# Designing a nanobody against a bacterial PIN domain-containing protein

The target is a bacterial PIN domain-containing protein: MTFLLDTNLLLWSVFERMRVPPAAVELLLDPSNDFVFSVASIWEVAIKSAKHPQTFFADAAKLRSSLLSLGYLELLIASEHAIASAGLPFHHRDPFDRLLVAQAIVEDLRLLTVDGGLTAYSSLIAAV

The starting nanobody, numbered sequentially along its chain, is: EVQLVESGGGLVQAGGSLRLSCAASGFTSDLYTDGWYRQAPGKQRVVVASISFIDRITYSNSVKGRFTISRDNAKNTVYLQMNSLKPEDTAVYYCAKEIPLIARRRSGEEDYWGQGTQVTVSS

Modelled complex:
Amino acid sequence: MTFLLDTNLLLWSVFERMRVPPAAVELLLDPSNDFVFSVASIWEVAIKSAKHPQTFFADAAKLRSSLLSLGYLELLIASEHAIASAGLPFHHRDPFDRLLVAQAIVEDLRLLTVDGGLTAYSSLIAAV
Amino acid sequence: EVQLVESGGGLVQAGGSLRLSCAASGFTSDLYTDGWYRQAPGKQRVVVASISFIDRITYSNSVKGRFTISRDNAKNTVYLQMNSLKPEDTAVYYCAKEIPLIARRRSGEEDYWGQGTQVTVSS
């Protein structure tokens, strides 16, 4: 099965394994599963690192190249993802989260998230 | 041969300082997160501090502001500077090199752990 990861779960899966919920650990260890990261998550990391370097440092270019070498698949942002995100019901969520939800819906991917609040958007959103 | 060797543990009075070192040899990959863990008697091993291969640093709340992790790539050594030590910091401290979970499903991909060094903080 193919899963899109939210930004937090993506980062934890690479750098902070102890924060990954047990259900997500089982999925990540299962060789039958593929994992996808969005360019939106790379951009979010780049913004956070630039804005808060004292509390959040991460080299976005190194992150991307490492994810690819680990076998993660990259999902680009298309215009239809951005358009779909504007049509989502308003739940006052982070624009990066809204874009990830829209990408999951448009691409028919399961989005794994630690934010249970996102499940209101679609049955494709799996809280772990 | 892959090895991690901790040093710098010992007995220290409360309020004192220690510097732990973790010397690494035999590693060819750079996709590891370096971490310090501790285990008090009868308790689970817990993370204290980590520094990722993209230099992202994380601390547990119980040591934040008192402990500092650092890395010297030229010496293949990771350090834990422990200041303002408390009796509750008493534990065996382990260094580790951990790979991402997705990599562990590959043949030959492993985490590595040191043997541990005792830190005892007297009141």

All structures and outcomes below come from computational prediction, and none has been checked by experiment.

## Leucine 101 to valine

Changing leucine 101 to valine, in the binder's CDR3 loop, is predicted to stabilize the complex. Leucine reaches the target's Arg17, Val20, Val25, Leu28 and Leu29. Valine covers less of that patch but forms a backbone-to-backbone hydrogen bond with target Ser13, perhaps because a shorter side chain lets the loop settle closer. Binder Ile54 also gains a backbone bond to target Asp59. This mutant becomes the working design.

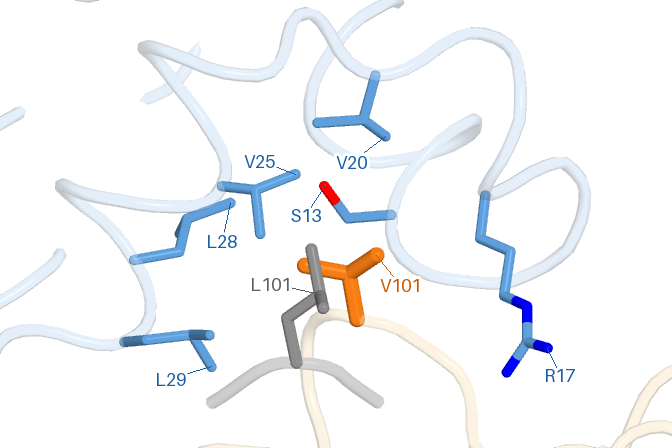
Leucine 101 to valine, with the old side chain in gray, the new one in orange and target residues including Ser13, Arg17 and Leu28 in blue. These views use one predicted model apiece and draw its polar contacts as dashes; the text goes by what most predictions agree on, which may be fewer bonds.

## Threonine 33 to glutamine

In CDR1, threonine 33 to glutamine is favored by the calculation. Threonine only grazes the target's Val14 and Phe15. The longer glutamine rests against Phe15 and hydrogen bonds to its backbone, so the benefit probably comes from added reach with a polar tip. Gln33 is kept.

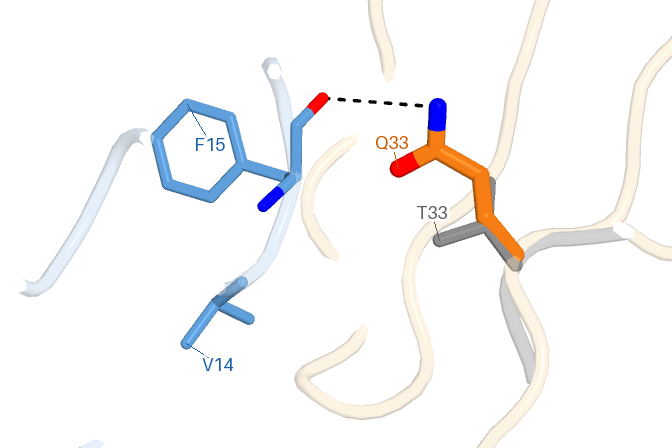
Threonine 33 to glutamine, beside target Val14 and Phe15.

## Glutamate 98 to glutamine, valine 101 to phenylalanine, isoleucine 102 to asparagine

This CDR3 mutant combines glutamate 98 to glutamine, valine 101 to phenylalanine and isoleucine 102 to asparagine, and it ranks far lower. It cannot be placed reliably on the target. The substitutions remove a charge that paired with target Arg17, add bulk near Leu28 and put a polar group where isoleucine met Val14, Leu67 and Tyr72. Any could be responsible, and none is kept.

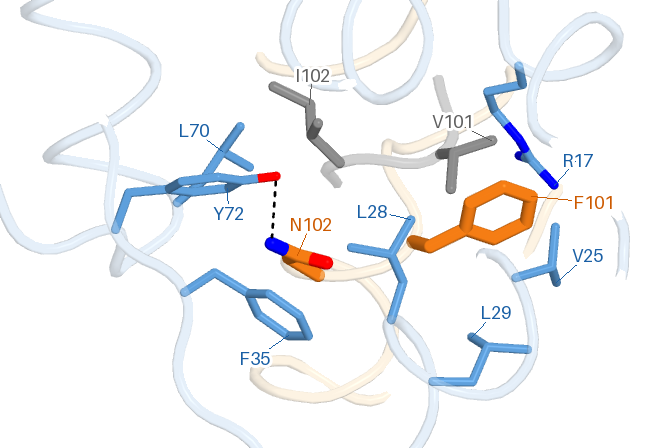
Valine 101 to phenylalanine and isoleucine 102 to asparagine, with target Arg17, Leu28, Leu70 and Tyr72.

## Glutamate 109 to tryptophan

With glutamate 109 to tryptophan, later in CDR3, the modelled interaction gets much weaker. Glutamate only brushes target Leu29, and tryptophan finds no lasting partner. Contacts change elsewhere, including loss of the salt bridge between binder Asp55 and target Lys62, but they do not clearly explain so large an effect. Glu109 stays.

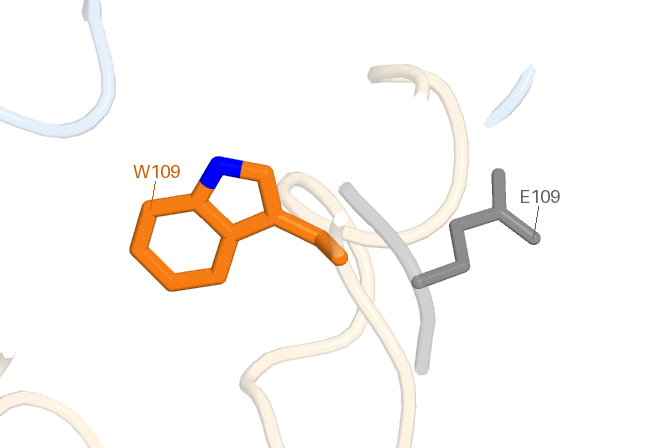
Glutamate 109 to tryptophan, with the old binder laid onto the new pose and no target residue close enough to draw.

## Leucine 31 to aspartate, valine 101 to glycine, aspartate 111 to arginine

Leucine 31 to aspartate in CDR1, together with valine 101 to glycine and aspartate 111 to arginine in CDR3, is strongly disfavored. No dependable binding arrangement emerges. The mutant gives up nonpolar side chains that touched target Leu70 and Leu28, and reverses a charge that paired with Arg17. These possible costs cannot be separated here, and the working design is unchanged.

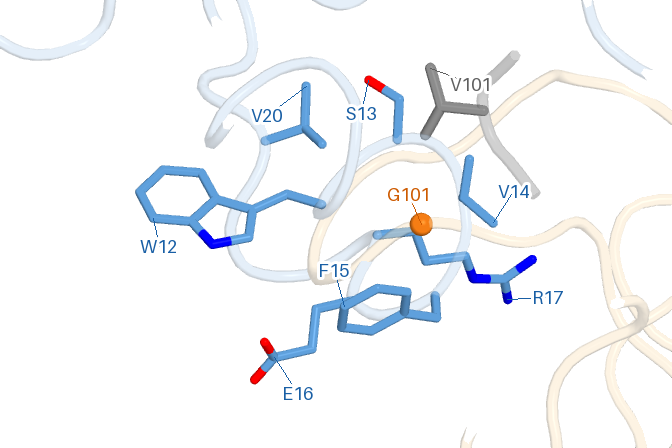
Valine 101 to glycine, laid onto the earlier pose near target Ser13, Arg17 and Val20.

## Aspartate 55 to tryptophan, arginine 56 to phenylalanine, isoleucine 102 to leucine

A mutant carrying aspartate 55 to tryptophan and arginine 56 to phenylalanine in CDR2, plus isoleucine 102 to leucine in CDR3, is expected to be a stronger binder.

Trp55 retains contact with target Phe57, giving up a salt bridge to Lys62 but also removing a negative charge near Asp59. Lys62 now pairs with the binder's Asp30. The binder's new Phe56 lies against the target's Phe15 and Phe56, an aromatic setting that plausibly suits a ring better than arginine. Leu102 preserves isoleucine's contacts and adds target Leu70. No single substitution can take the credit, and all three are carried forward.

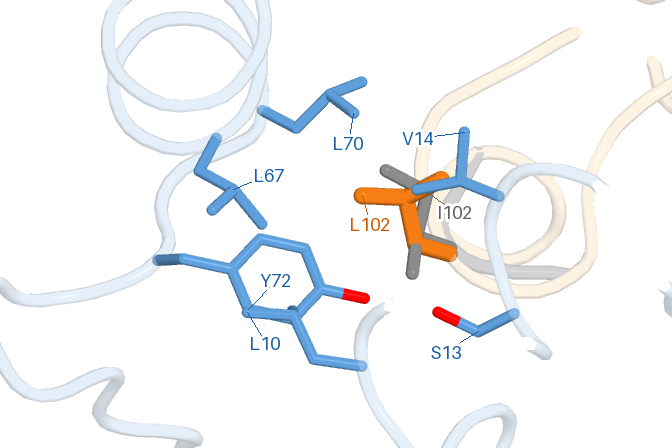
Isoleucine 102 to leucine, among target Ser13, Val14, Leu67, Leu70 and Tyr72.

## Isoleucine 54 to proline

Isoleucine 54 to proline, in CDR2, is predicted to destabilize the complex severely. Isoleucine nestles among the target's Val14, Phe15, Ala58, Lys62 and Leu63 while its backbone bonds to Asp59. Proline has less reach, restricts the backbone and lacks an amide hydrogen, so it could disturb both roles. The mutant's position on the target is uncertain, and Ile54 remains.

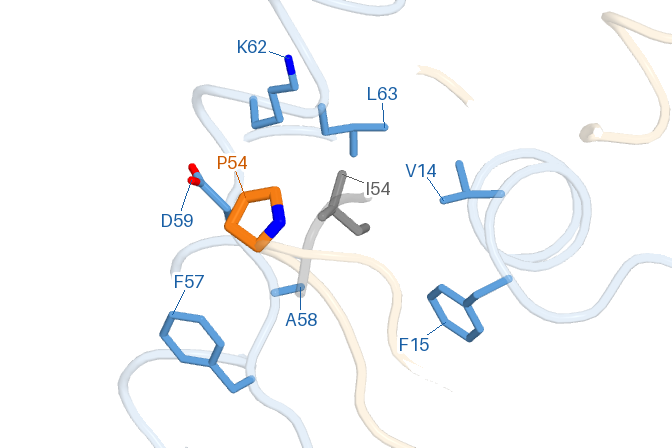
Isoleucine 54 to proline, laid onto the earlier pose beside target Phe15, Asp59 and Leu63.

## Isoleucine 54 to tryptophan

At the same site, isoleucine 54 to tryptophan ranks far below the working design. There is no trustworthy pose to inspect, but the large ring may not fit between target Phe15 and Leu63. Hydrophobic character alone seems insufficient here, and the substitution is dropped.

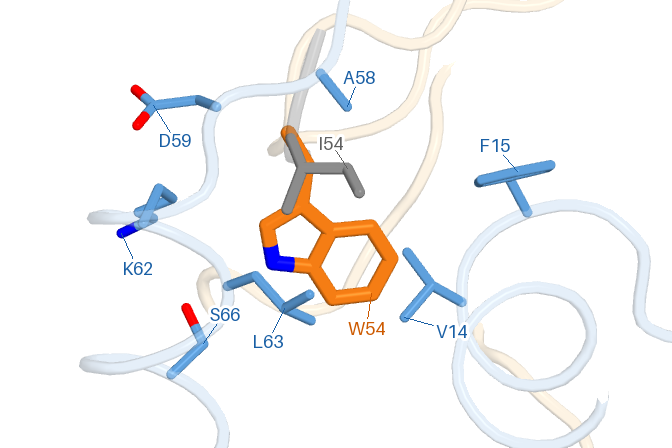
Isoleucine 54 to tryptophan, laid onto the earlier pose among target Val14, Phe15, Lys62 and Leu63.

## Isoleucine 99 to aspartate

The calculation strongly disfavors isoleucine 99 to aspartate in CDR3. An acid near target Arg17 might seem attractive, yet aspartate only keeps the backbone hydrogen bond that isoleucine already made. The binder shifts, and its Glu98 loses the salt bridge to Arg17. Another negative charge may upset an already acidic stretch of the loop, and Ile99 is retained.

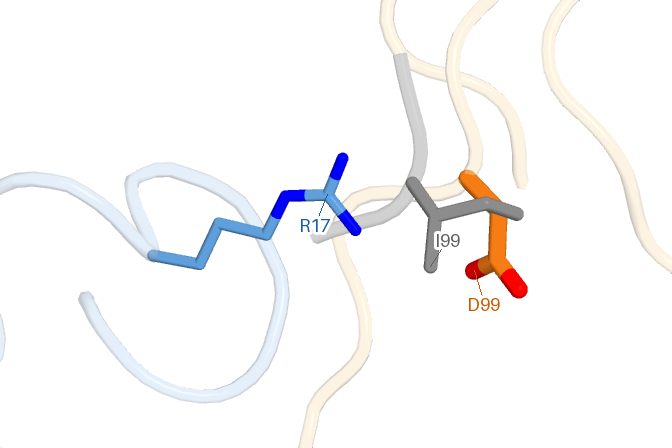
Isoleucine 99 to aspartate, next to target Arg17.

## Valine 101 to tyrosine

Changing valine 101 to tyrosine is expected to give a much weaker binder. The ring extends to target Val25 and Leu29, but the binder's neighboring Leu102 loses its backbone bond to Ser13. As with the original leucine, broader coverage seems to come at the expense of how the loop sits. Val101 stays.

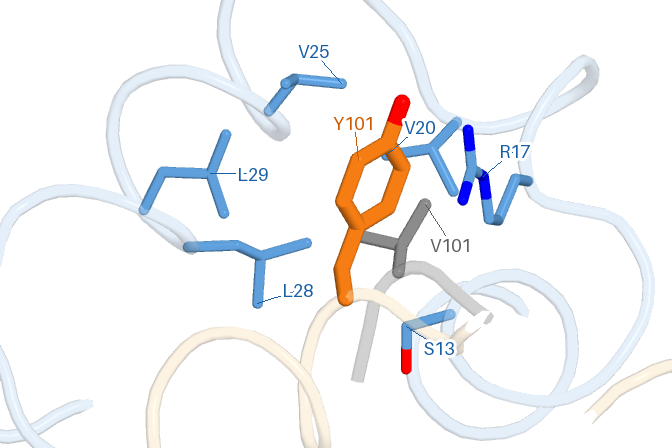
Valine 101 to tyrosine, with target Ser13, Arg17, Val25 and Leu29.

## Leucine 102 to glycine

The modelled interaction weakens sharply with leucine 102 to glycine, and the binder has no convincing placement. Leucine fills the space among target Val14, Leu67, Leu70 and Tyr72. Glycine would leave it empty and may loosen the backbone that bonds to Ser13 and Tyr72. The mutant is set aside.

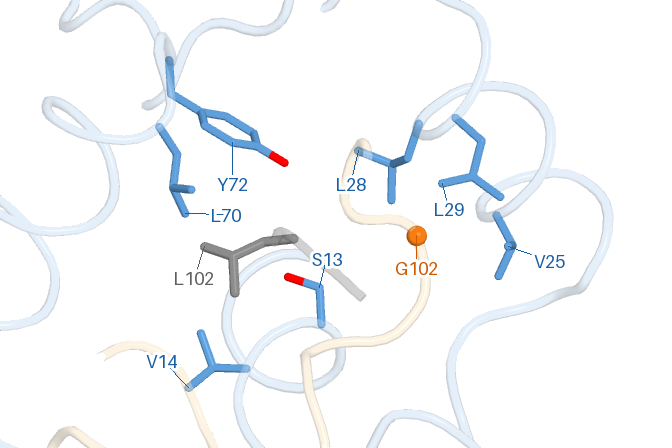
Leucine 102 to glycine, laid onto the earlier pose near target Ser13, Val14, Leu70 and Tyr72.

## Arginine 104 to tyrosine, arginine 105 to leucine, arginine 106 to tryptophan

Together, arginine 104 to tyrosine, arginine 105 to leucine and arginine 106 to tryptophan rank far lower. These CDR3 arginines touch target Leu29, Phe35 and Leu70, respectively, and Arg105 hydrogen bonds to the target backbone at Leu28 and Asn33. The mutant docks differently, with Trp106 against target Phe15 and Phe57 and no stable contact for the other two. Losing Arg105's hydrogen bond donors may contribute. All three arginines remain.

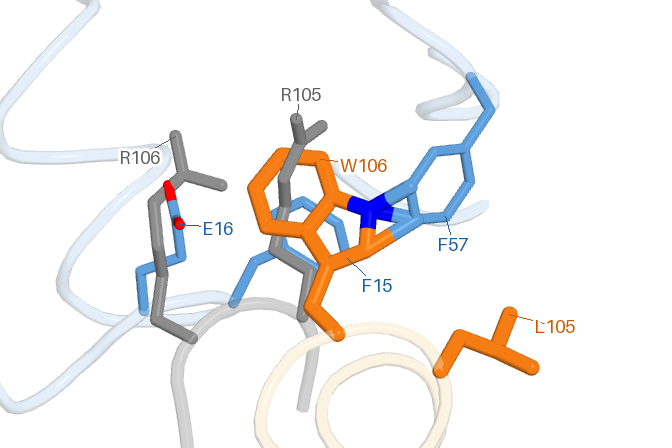
Arginine 105 to leucine and arginine 106 to tryptophan, with the old binder laid onto the new pose near target Phe15, Glu16 and Phe57.

## Alanine 103 to phenylalanine

Alanine 103 to phenylalanine, also in CDR3, is disfavored by the calculation. Alanine touches target Leu70, and the ring adds Val14, Ser66 and Leu67. However, binder Ile54 and Leu102 both lose contact with Val14, and Gln33 loses its hydrogen bond to target Phe15. The ring appears to compete for a surface already in use, and it is not kept.

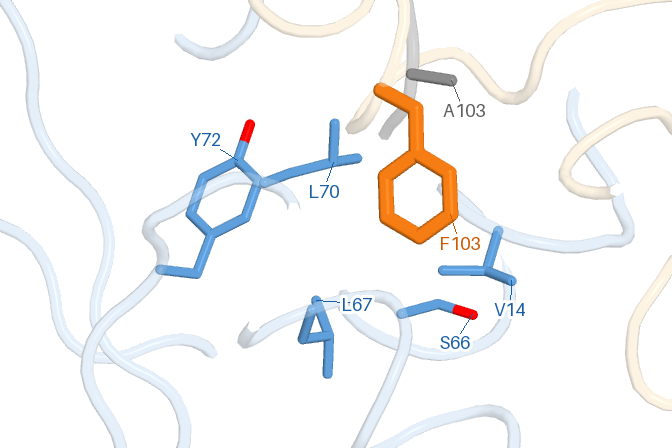
Alanine 103 to phenylalanine, beside target Val14, Ser66, Leu67 and Leu70.

## Proline 100 to valine

Changing proline 100 to valine is predicted to destabilize the complex greatly. Proline sits against target Val14, whereas valine meets Phe15 and Arg17 in a shifted pose, with binder Gln33 parted from Phe15. Proline's rigid ring probably helps hold CDR3 in shape, and it stays in the working design.

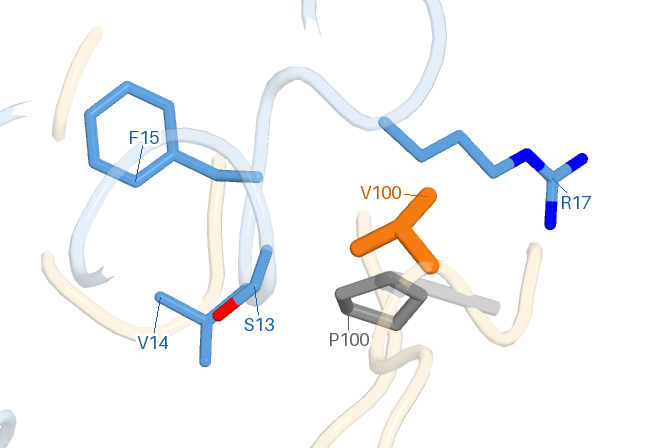
Proline 100 to valine, with target Ser13, Val14, Phe15 and Arg17.

## Leucine 31 to serine

Back in CDR1, leucine 31 to serine ranks much lower, and the prediction does not settle on a pose. Small, polar serine is unlikely to replace leucine's contact with target Leu70, though that alone may not explain the size of the drop. Leu31 is retained.

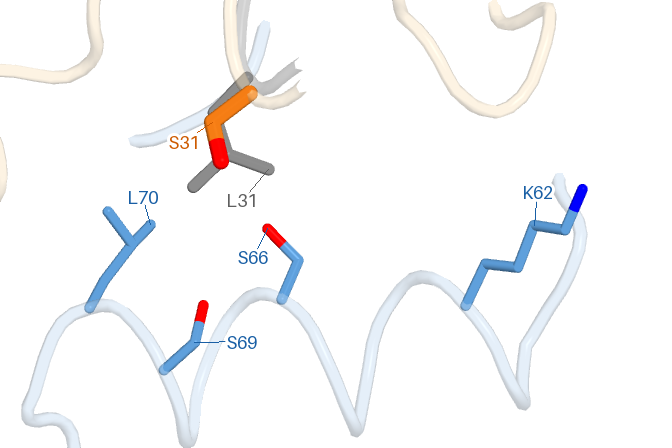
Leucine 31 to serine, near target Lys62, Ser66, Ser69 and Leu70.

## Serine 52 to leucine, tryptophan 55 to methionine, arginine 105 to isoleucine

Combining serine 52 to leucine, tryptophan 55 to methionine and arginine 105 to isoleucine makes the modelled interaction far weaker, with no reliable geometry. Leucine could crowd target Val14 and Phe15, which serine only skims. Methionine removes the ring beside target Phe57, and isoleucine cannot supply arginine's side-chain hydrogen bonds. The cause is unresolved, and none is adopted.

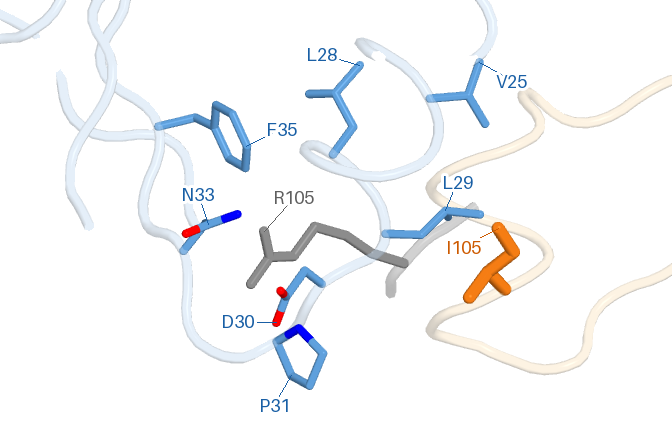
Arginine 105 to isoleucine, laid onto the earlier pose beside target Leu28, Asn33 and Phe35.

## Leucine 102 to methionine

Leucine 102 to methionine is heavily disfavored, leaving the binder's placement in doubt. Both side chains are nonpolar and similar in size, but methionine is unbranched and more flexible. The pocket lined by target Val14, Leu67, Leu70 and Tyr72 may prefer a compact, branched shape. Leu102 remains.

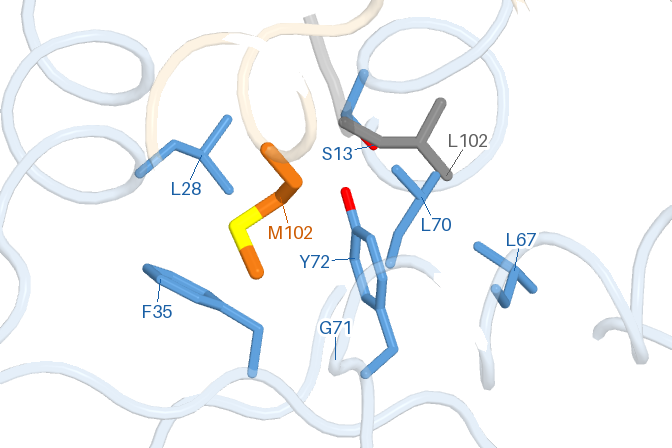
Leucine 102 to methionine, with target Ser13, Leu67, Leu70 and Tyr72.

## Isoleucine 54 to leucine, leucine 102 to isoleucine, arginine 104 to asparagine

With isoleucine 54 to leucine, leucine 102 to isoleucine and arginine 104 to asparagine, the nanobody is expected to bind much more weakly. No credible pose is found. Earlier working designs accommodate Ile102, so suspicion falls more on the altered branching at 54 or the loss of the arginine beside target Leu29, though neither is tested alone. The mutant is dropped.

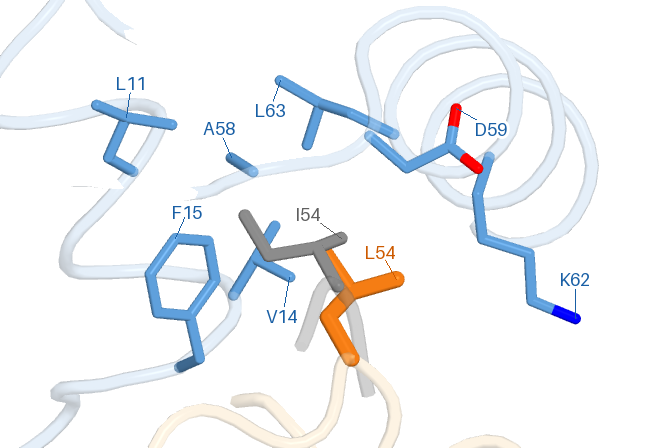
Isoleucine 54 to leucine, among target Val14, Phe15, Asp59 and Leu63.

## The final design

The best design carries threonine 33 to glutamine, aspartate 55 to tryptophan, arginine 56 to phenylalanine, leucine 101 to valine and isoleucine 102 to leucine. It ranks far higher than the starting nanobody, and its interface is predicted with confidence.

Its sequence is: EVQLVESGGGLVQAGGSLRLSCAASGFTSDLYQDGWYRQAPGKQRVVVASISFIWFITYSNSVKGRFTISRDNAKNTVYLQMNSLKPEDTAVYYCAKEIPVLARRRSGEEDYWGQGTQVTVSS

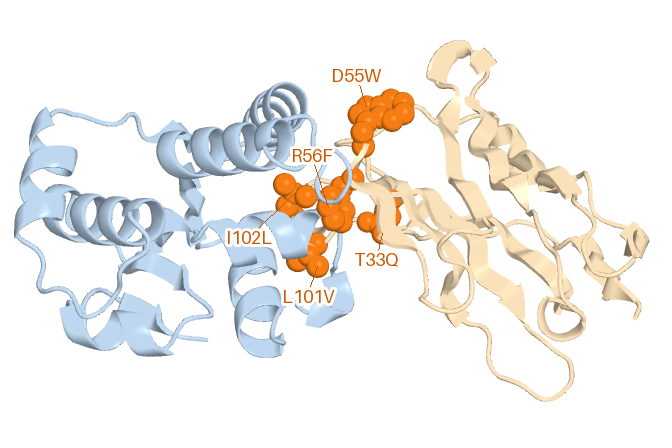
The whole final complex, with the target in pale blue, the binder in pale orange and side chains that differ from the start as orange spheres.

## What this target wants from a binder

The predictions favor branched, nonpolar side chains at the center of the interface. Binder Ile54 fits beside target Val14, Phe15 and Leu63, Leu102 sits against Leu67, Leu70 and Tyr72, and a compact Val101 lies near Val20 and Leu28. All three also hydrogen bond to the target backbone, which may explain their sensitivity to shape. Nearby, the binder is predicted to do best with a rigid Pro100, a small Ala103 and nonpolar Leu31 and Ile99.

Around this core, the calculation favors Gln33 reaching the backbone of target Phe15. The highest-ranked design also has aromatics at 55 and 56 facing the target's phenylalanines, acids at 98 and 111 for Arg17 and at 30 for Lys62, and Arg105 bonding to the target backbone. Support for those choices comes only from modelled contacts or combined substitutions.

The predictions argue against bulky rings at 54, 101, 103 and 109, proline at 54, glycine or methionine at 102, serine at 31 and an extra acid at 99. They favor side chains that fit while leaving their neighbors' hydrogen bonds and packing intact.